# Variants of an antibody Fv designed against TsaE

The target was the tRNA threonylcarbamoyladenosine biosynthesis protein TsaE, from the Bacteroidota/Chlorobiota group.

Target sequence: MKIKIDSLDNIHAAAKQFVDNMGTSKVFAFYGKMGAGKTTFIKAICEVFGVDDVITSPTFAIVNEYTAASGTPIYHFDFYRIKKIEEVYDMGYEDYFYSNNLCFLEWPELIENLLPGDAVRVTIREEEDGTRTVETV

Starting Fv, numbered sequentially along its heavy (H:) and light (L:) chains: VH: EVQLVQSGAEVKKPGSSVKVSCKASGYSFRRSQISWVRQAPGQGLEWMGVITIIAGTTNYAQKFQGRVTITADESTSTAYMELSSLRSEDTAVYYCARRIRIRGRYIDYWGQGTLVTVSS VL: NFMLTQPHSVSESPGKTVTISCTRSSGSISSKQVQWYQQRPGSAPTTVIYEGTYRPSGVPDRFSGSIDSSSNSASLTISGLKTEDEADYYCQSYEYYRFPAVFGGGTKLTVL

This is the structural model for those sequences.
Amino acid sequence: MKIKIDSLDNIHAAAKQFVDNMGTSKVFAFYGKMGAGKTTFIKAICEVFGVDDVITSPTFAIVNEYTAASGTPIYHFDFYRIKKIEEVYDMGYEDYFYSNNLCFLEWPELIENLLPGDAVRVTIREEEDGTRTVETV
Amino acid sequence: EVQLVQSGAEVKKPGSSVKVSCKASGYSFRRSQISWVRQAPGQGLEWMGVITIIAGTTNYAQKFQGRVTITADESTSTAYMELSSLRSEDTAVYYCARRIRIRGRYIDYWGQGTLVTVSS
Amino acid sequence: NFMLTQPHSVSESPGKTVTISCTRSSGSISSKQVQWYQQRPGSAPTTVIYEGTYRPSGVPDRFSGSIDSSSNSASLTISGLKTEDEADYYCQSYEYYRFPAVFGGGTKLTVL
Repeated sequence: MKIKIDSLDNIHAAAKQFVDNMGTSKVFAFYGKMGAGKTTFIKAICEVFGVDDVITSPTFAIVNEYTAASGTPIYHFDFYRIKKIEEVYDMGYEDYFYSNNLCFLEWPELIENLLPGDAVRVTIREEEDGTRTVETV
Repeated sequence: EVQLVQSGAEVKKPGSSVKVSCKASGYSFRRSQISWVRQAPGQGLEWMGVITIIAGTTNYAQKFQGRVTITADESTSTAYMELSSLRSEDTAVYYCARRIRIRGRYIDYWGQGTLVTVSS
Repeated sequence: NFMLTQPHSVSESPGKTVTISCTRSSGSISSKQVQWYQQRPGSAPTTVIYEGTYRPSGVPDRFSGSIDSSSNSASLTISGLKTEDEADYYCQSYEYYRFPAVFGGGTKLTVL
């Protein structure tokens, strides 16, 4: 799928389109430069699911758990600050990736070898006109 | 205390539209979802749709897709449900229900209901 | 899409115990997604159980909820039945990661 984000004013419409096209996939790995809008878009997705938690990148905790309005957990990861892959093993990442619950991953490059085979790779890039493009591979 | 107060009963002709309001208080309006559920006389509860207020997004039951519009006004803490192309089988009590999170768990609060009668 | 199946009616005497079942047709039932509503004649529904087992403030502890994953069902149990418990009872759940609420068909409880 390919989704254009024209501005922050319509980011929720873009997030709704993403949600409507997720299918049965559970693990979504977000790629993009710092400042491309990964955290902002993940926040919009969670808000479409009715999350009323404070949604921020879990830079220190590696993972945040949110509760969707359906009562189902959503896991939000940020791997930016890990120094050793052992930190990911030690947090028990398999309990999340194989839980059949949604996982949204920022900075997945450092754990590429740990992604489930059915993980969806998502790129976010800034275009020349300042809009963003969200695309699945 | 969470409260939902709905607009009064309405009598409508077939082919017209109805717009029911639901004013919410006692919790942050932005942090809630508001669903609309109807009940025909002697029948069970039928989900019509929901608005997720923080996202400004809606989800509708397939049966009502194209006839129902759910909106919210944050400045008045009021949600609205508009049902168009009314038929006699749309005669029902229409409820709003507000889903909010209290102490980490989601609970629903219900409005008092609005009777909509569709008669020729 | 899934369905929630409830018995059409149940009846029992004051002081006795009744259990109302709610069976999910497909997909695993989860307590976090199950609500029970009471609707007395002429009144709006009110929540008596949320997230499968929890009672809102003001709901008597004789109301309890449970989940049986082996039968893929939820249950509402009302002990010490009172005549004021005579009402329609609805279970409700959600599709996993979807917003549509799904209601059971409702159960009419008669207290004889």

All structures and binding effects described here were computed, and none has been checked by experiment.

Design 1. The swap H:T57Y put a tyrosine in CDR-H2, where H:Thr57 had rested against the target's His12 and Lys16. For this swap, predicted binding to the target was lower, so the starting sequence remained the working design. The variant could not be placed reliably on the target, which left no contacts to explain the drop.

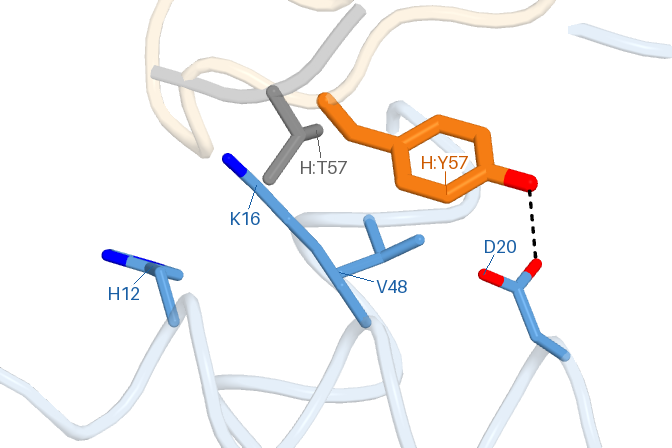
Close-up of H:T57Y, with the old side chain in gray, the new one in orange and the target's His12, Lys16, Asp20 and Val48 in blue. In every panel, a dashed line is a polar contact in that particular model; some don't hold up in repeat predictions, and the text doesn't count them.

Design 2. L:Y97F removed the hydroxyl from a CDR-L3 tyrosine that lay among the target's Lys26, Phe49, Thr72 and Ile74, hydrogen-bonding to Asn101 and the backbone of Pro73 and Leu102. The predicted consequence was weakened binding, and the swap was dropped. The new pose was uncertain, but phenylalanine cannot make side-chain hydrogen bonds, so their loss was a plausible cause.

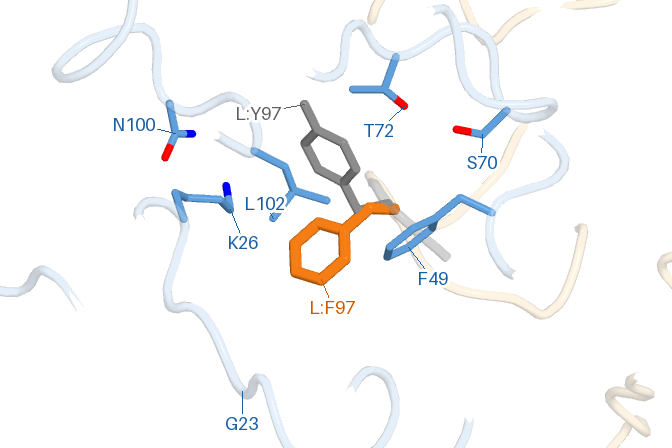
L:Y97F among target residues including Lys26, Phe49, Thr72 and Leu102.

Design 3. L:F99S put a small polar serine in place of a CDR-L3 phenylalanine that only grazed the target's Val48. The model expected binding to fall, and L:Phe99 stayed. No dependable pose emerged. So faint a contact explained little, though the ring may have helped to support its own loop.

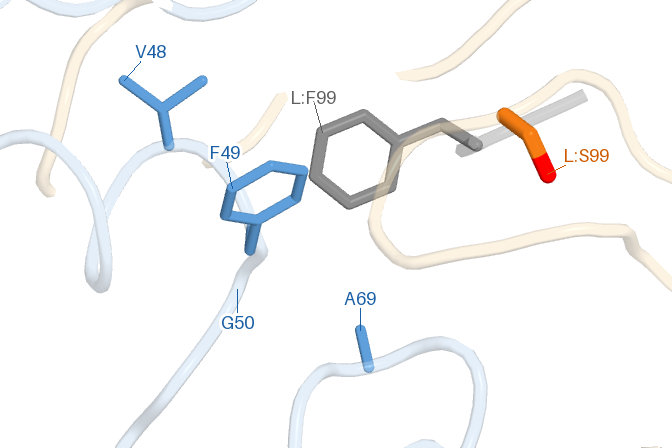
L:F99S laid onto the earlier design's pose, beside the target's Val48, Phe49, Gly50 and Ala69.

Design 4. L:Y96D introduced an aspartate into CDR-L3. The old tyrosine had leaned on the target's Lys26 and Thr72 and hydrogen-bonded to Asn101 and the backbone of Asn100. The variant was predicted to bind far more strongly than the working design, and it took over that role. L:Asp96 merely brushed the target's Ser70, while H:Arg101 lost its contact with the target's Asp52. These contacts did not explain the gain; perhaps the bulky tyrosine had kept the rest of the loop from settling well.

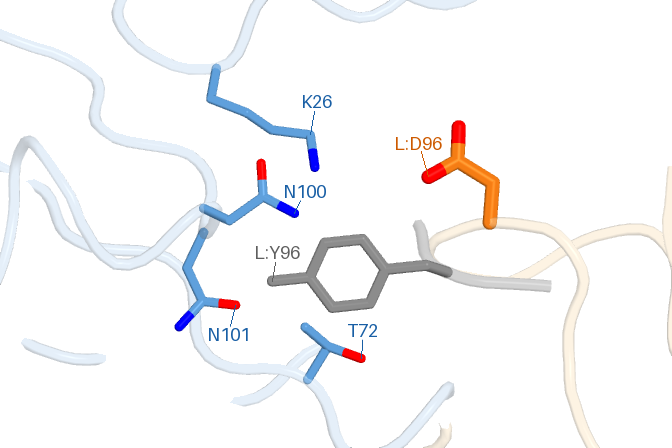
L:Y96D with the target's Lys26, Thr72, Asn100 and Asn101.

Design 5. L:Y97F was tried again, now next to L:Asp96. Here the tyrosine sat among the target's Phe49, Ala68, Thr72 and Ile74, still hydrogen-bonded to the backbone of Pro73 and Leu102. The computed change in binding was a decrease, so the tyrosine was kept. Phenylalanine touched the target's Lys26, Phe49 and Leu102 without those bonds, and the hydrogen bond from L:Gln33 to the target's Thr72 became a simple contact. The hydroxyl probably helped to fix the ring in place.

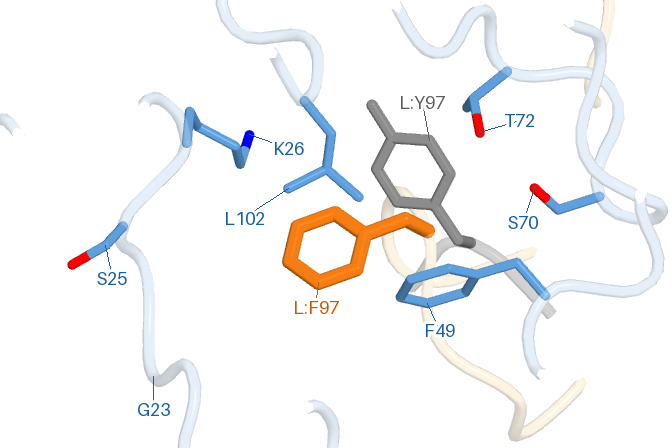
L:Y97F near target residues including Lys26, Phe49, Ser70, Thr72 and Leu102.

Design 6. H:Y106L replaced a CDR-H3 tyrosine that lay along the target's Thr67, Ala68 and Ala69 and hydrogen-bonded to the backbone of Gly50 and Thr67. With leucine, modeled binding was much lower, and the working design stood. There was no trustworthy pose to inspect. Leucine has neither a flat ring to cover that stretch nor a hydroxyl to bond with its backbone, and either loss could have mattered.

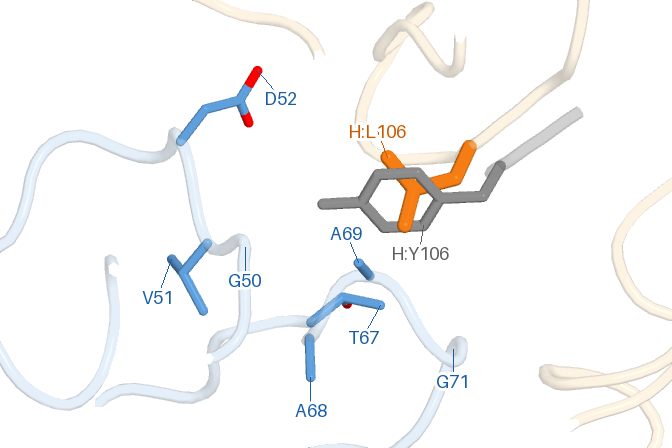
H:Y106L facing target residues including Gly50, Thr67, Ala68 and Ala69.

Design 7. H:T57I exchanged the CDR-H2 threonine, which now touched only the target's Lys16, for a similarly branched but nonpolar residue. The result was weaker predicted binding, and the swap was set aside. Isoleucine met the same lysine, so the contacts offered no clear reason for the difference.

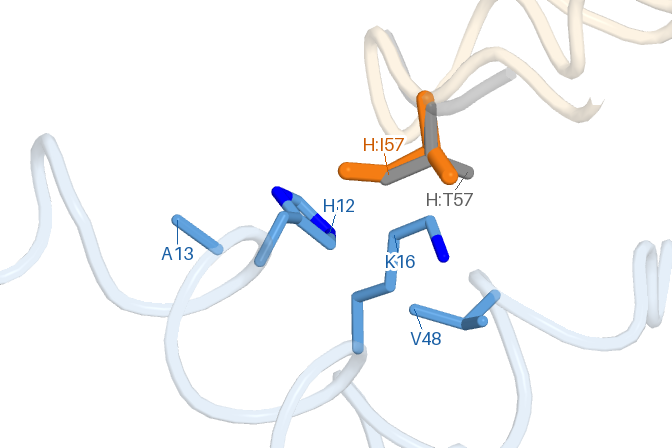
H:T57I beside the target's His12, Ala13, Lys16 and Val48.

Design 8. H:N59S shortened a CDR-H2 asparagine that only just reached the target's Lys16. The model expected binding to hold about level, and the swap was not carried forward. Serine made the same glancing contact, suggesting that neither residue contributed much at this edge of the interface.

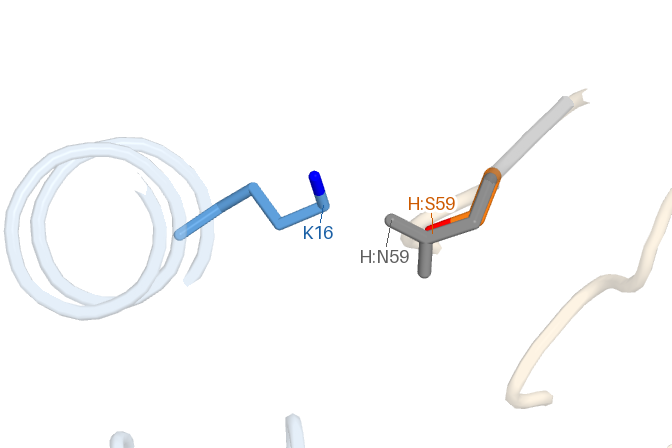
H:N59S with the target's Lys16.

Design 9. H:R101W placed a tryptophan in CDR-H3, where the arginine had formed a salt bridge with the target's Asp53. This variant was expected to bind more weakly than the working design and was discarded. The indole lay against the target's Asp52 and Thr67, and H:Tyr106 gained a hydrogen bond to the backbone of that Asp52, but the salt bridge was gone. A large, mostly nonpolar ring may have been a poor partner for this acidic loop.

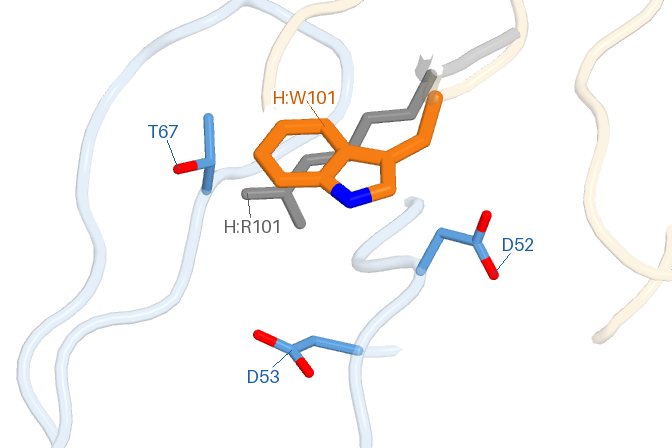
H:R101W next to the target's Asp52, Asp53 and Thr67.

Design 10. H:R101H replaced the same arginine, the partner of the target's Asp53, with histidine. The calculated effect on binding was a large decrease, so H:Arg101 remained. Histidine touched and hydrogen-bonded to the target's Asp52 but made no salt bridge. A rigid, mostly uncharged ring may have suited the site poorly, although the contacts did not show why it cost more than tryptophan.

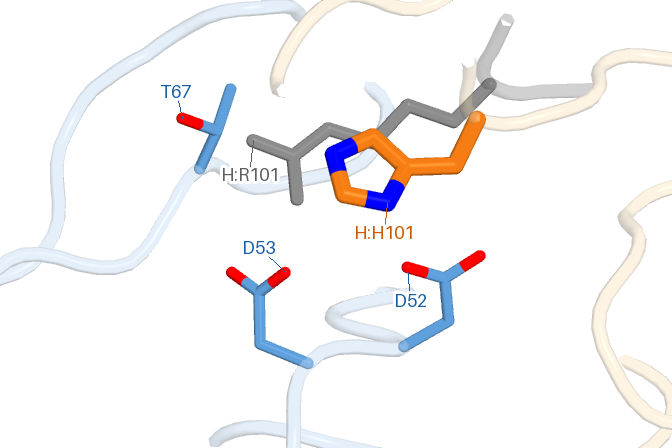
H:R101H next to the target's Asp52, Asp53 and Thr67.

Design 11. H:T57Y returned, this time in a binder carrying L:Asp96, and replaced the threonine that rested on the target's Lys16. Predicted binding was higher, and this became the working design. The tyrosine kept the lysine contact and also reached the target's Val48. New hydrogen bonds joined H:Thr52 to the backbone of that valine and the backbone of H:Gly56 to the lysine, while H:Arg101 again touched the target's Asp52. The ring probably helped to seat CDR-H2 against the target's helices. Since the same swap had ranked worse in design 1, its benefit apparently depended on L:Y96D.

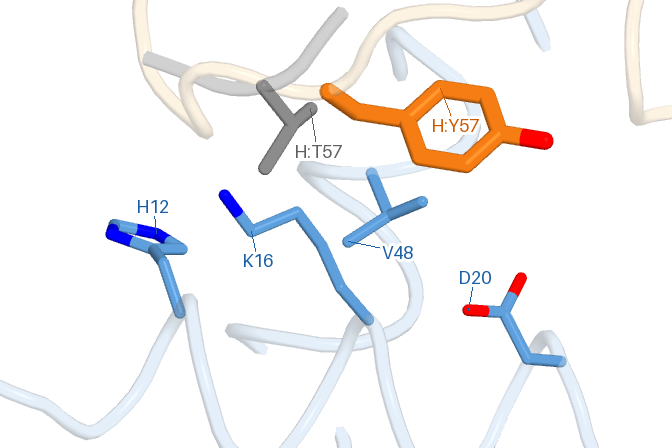
H:T57Y with the target's His12, Lys16, Asp20 and Val48.

Design 12. L:Y97P put proline in place of the tyrosine that contacted the target's Phe49, Ala68, Thr72, Ile74 and Leu102 and hydrogen-bonded to the backbone of Pro73 and Leu102. The modeled consequence was greatly weakened binding, and the swap was rejected. Proline reached only Phe49 and Thr72 on the target. Its neighbor L:Arg98 came against the target's Phe49 and lost a hydrogen bond to the backbone of Val19. Proline likely left the site underfilled and may also have bent the loop.

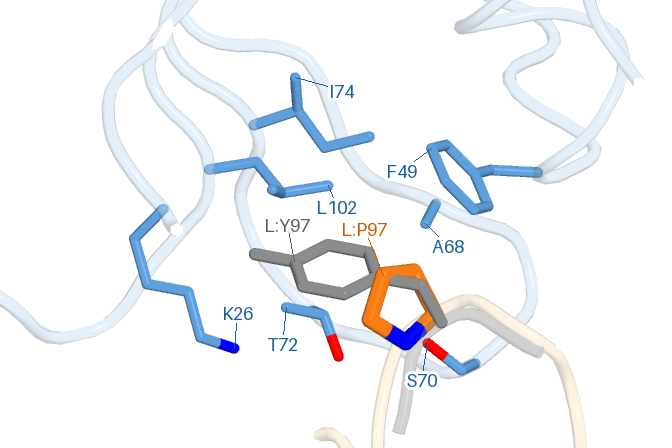
L:Y97P among target residues including Phe49, Ala68, Thr72, Ile74 and Leu102.

Design 13. L:Y97L exchanged that tyrosine, with the same nonpolar contacts and bonds to the target's backbone, for leucine. The model expected binding to fall sharply, and the working design was unchanged. The variant found no reliable placement. Taken with phenylalanine and proline, it suggested that being hydrophobic was not enough here, and that both the aromatic ring and its hydroxyl counted.

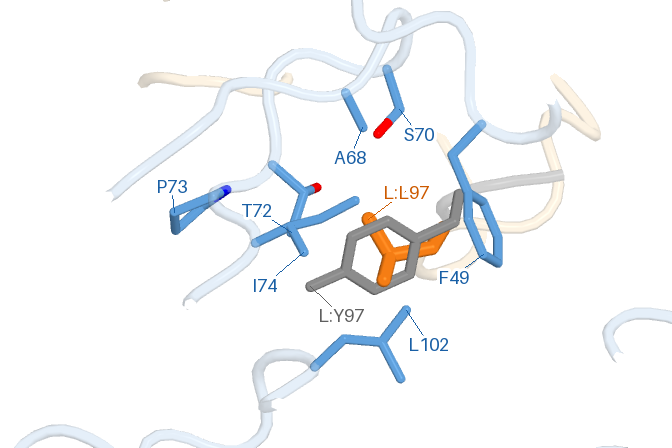
L:Y97L among target residues including Phe49, Thr72, Pro73 and Leu102.

Design 14. L:F99V substituted valine for the CDR-L3 phenylalanine, which by now lay against the target's Phe49 and Ala69. The variant was predicted to bind far more weakly than the working design and was not kept. Valine made no consistent contact with the target, though L:Arg98 picked up one with the target's Phe49. Like serine earlier, valine was probably too small to fill the space the ring had occupied.

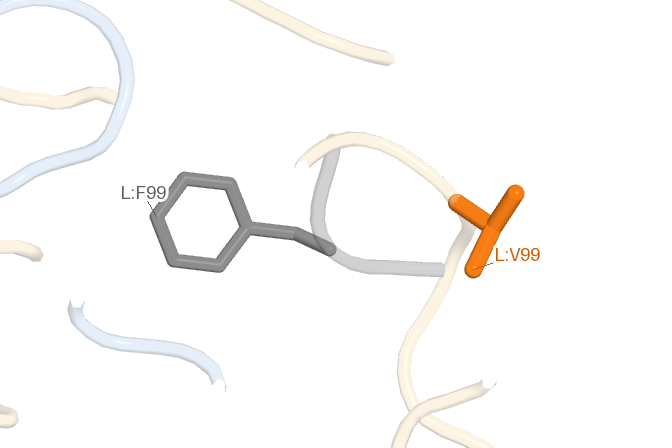
L:F99V with the old binder laid onto the new pose and no target residue close enough to be drawn.

Design 15. L:K32D reversed the charge of a CDR-L1 lysine that rested on the target's Gly71. The computed change in binding was a steep decrease, so the lysine stayed. Aspartate only skimmed the target's Ser70 and Gly71, and L:Gln33 lost its own contact with that glycine. Lysine's long side chain may have covered this turn in a way aspartate could not, but a single swap could not separate length from charge.

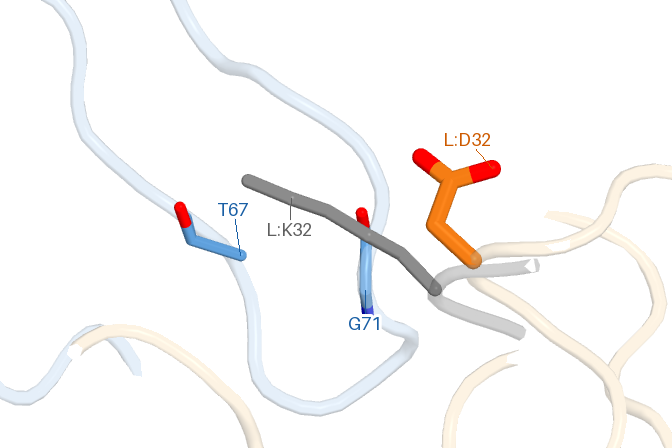
L:K32D near the target's Thr67 and Gly71.

Design 16. H:Q33V put valine in CDR-H1, where the glutamine had touched the target's Ala69. For this swap, predicted binding was higher, and it joined the working design. Valine made only light contact with the target's Gly50 and Ala69. Elsewhere, the backbone of L:Asp96 gained a hydrogen bond to the target's Ser70, and L:Tyr97 lost touch with the target's Ala68. The benefit may have been indirect, with a compact side chain letting the neighboring loops fit better.

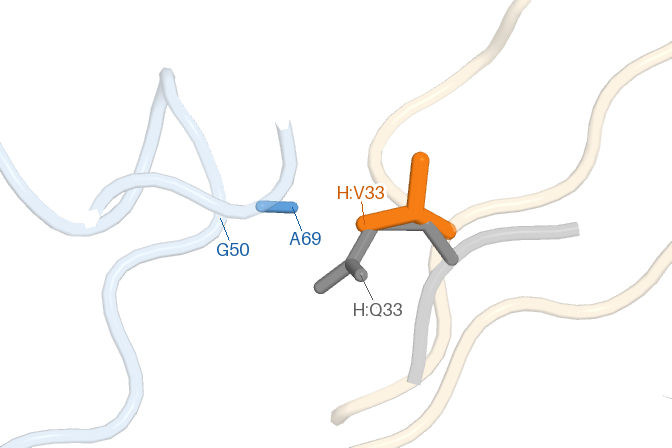
H:Q33V beside the target's Gly50 and Ala69.

Design 17. H:R101N put a small neutral amide in place of the arginine, which touched the target's Asp52 and formed a salt bridge with Asp53. The predicted result was roughly preserved binding, and the working design kept its arginine. Asparagine retained only the Asp52 contact. Meanwhile, the backbone of H:Ala55 gained a hydrogen bond to the target's Lys16, and L:Tyr97 added contacts with the target's Ala68 and Pro73. The salt bridge therefore seemed dispensable in this background, perhaps because those gains offset its loss.

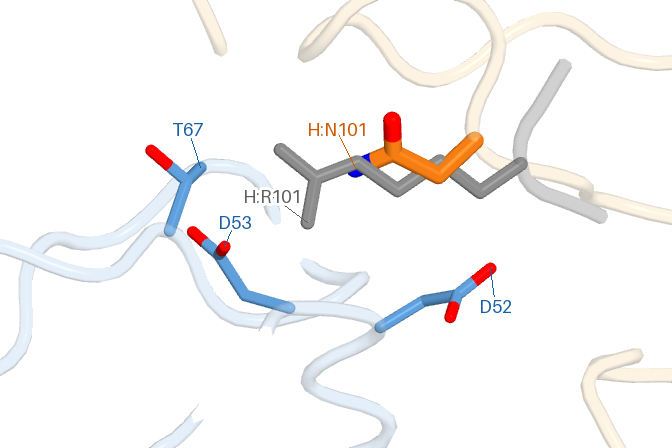
H:R101N next to the target's Asp52, Asp53 and Thr67.

The best of the series was design 16, which combined L:Y96D, H:T57Y and H:Q33V. It ranked far above the start in predicted binding, and its interface was modeled with confidence.

Final sequence: VH: EVQLVQSGAEVKKPGSSVKVSCKASGYSFRRSVISWVRQAPGQGLEWMGVITIIAGYTNYAQKFQGRVTITADESTSTAYMELSSLRSEDTAVYYCARRIRIRGRYIDYWGQGTLVTVSS VL: NFMLTQPHSVSESPGKTVTISCTRSSGSISSKQVQWYQQRPGSAPTTVIYEGTYRPSGVPDRFSGSIDSSSNSASLTISGLKTEDEADYYCQSYEDYRFPAVFGGGTKLTVL

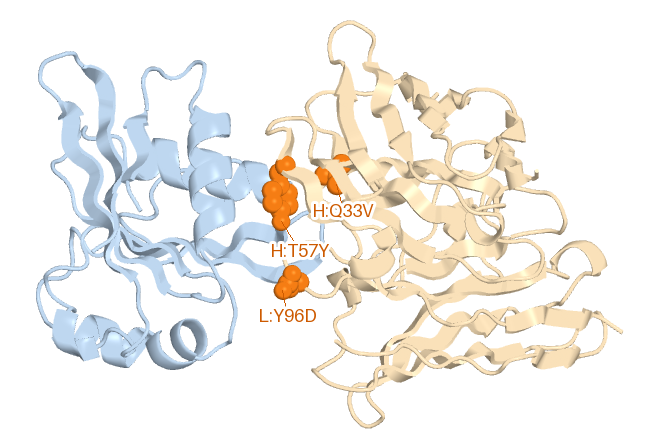
The whole final complex, with the target in pale blue, the binder in pale orange and the side chains that differ from the start as orange spheres.

Against this target, the predictions favored an interface built on aromatic residues in CDR-L3 and CDR-H3. L:Tyr97, beside the target's Lys26, Phe49 and Leu102, outranked every replacement tried, although its earlier bonds to the target's backbone were absent from the final model. H:Tyr106 covered the target's Thr67 to Ala69 and hydrogen-bonded to nearby backbone, while L:Phe99 reached the target's Phe49 and Ala69. Smaller, nonaromatic residues lowered predicted binding at all three positions.

Around that core, the predictions preferred lysine to aspartate at L:32, over the target's Gly71. At H:101, facing the target's Asp52 and Asp53, they accepted a polar arginine or asparagine and disfavored the rings of tryptophan and histidine. H:59 took asparagine or serine about equally. At H:57 they favored a tyrosine reaching the target's Val48, but only once L:Asp96 was present.

More contact did not always mean better predicted binding, since a short aspartate at L:96 and a compact valine at H:33 each outranked a residue that touched the target more. The binder the predictions favored kept those two positions small, and avoided trimming the aromatic core, placing a ring at H:101 or putting a short acidic side chain at L:32.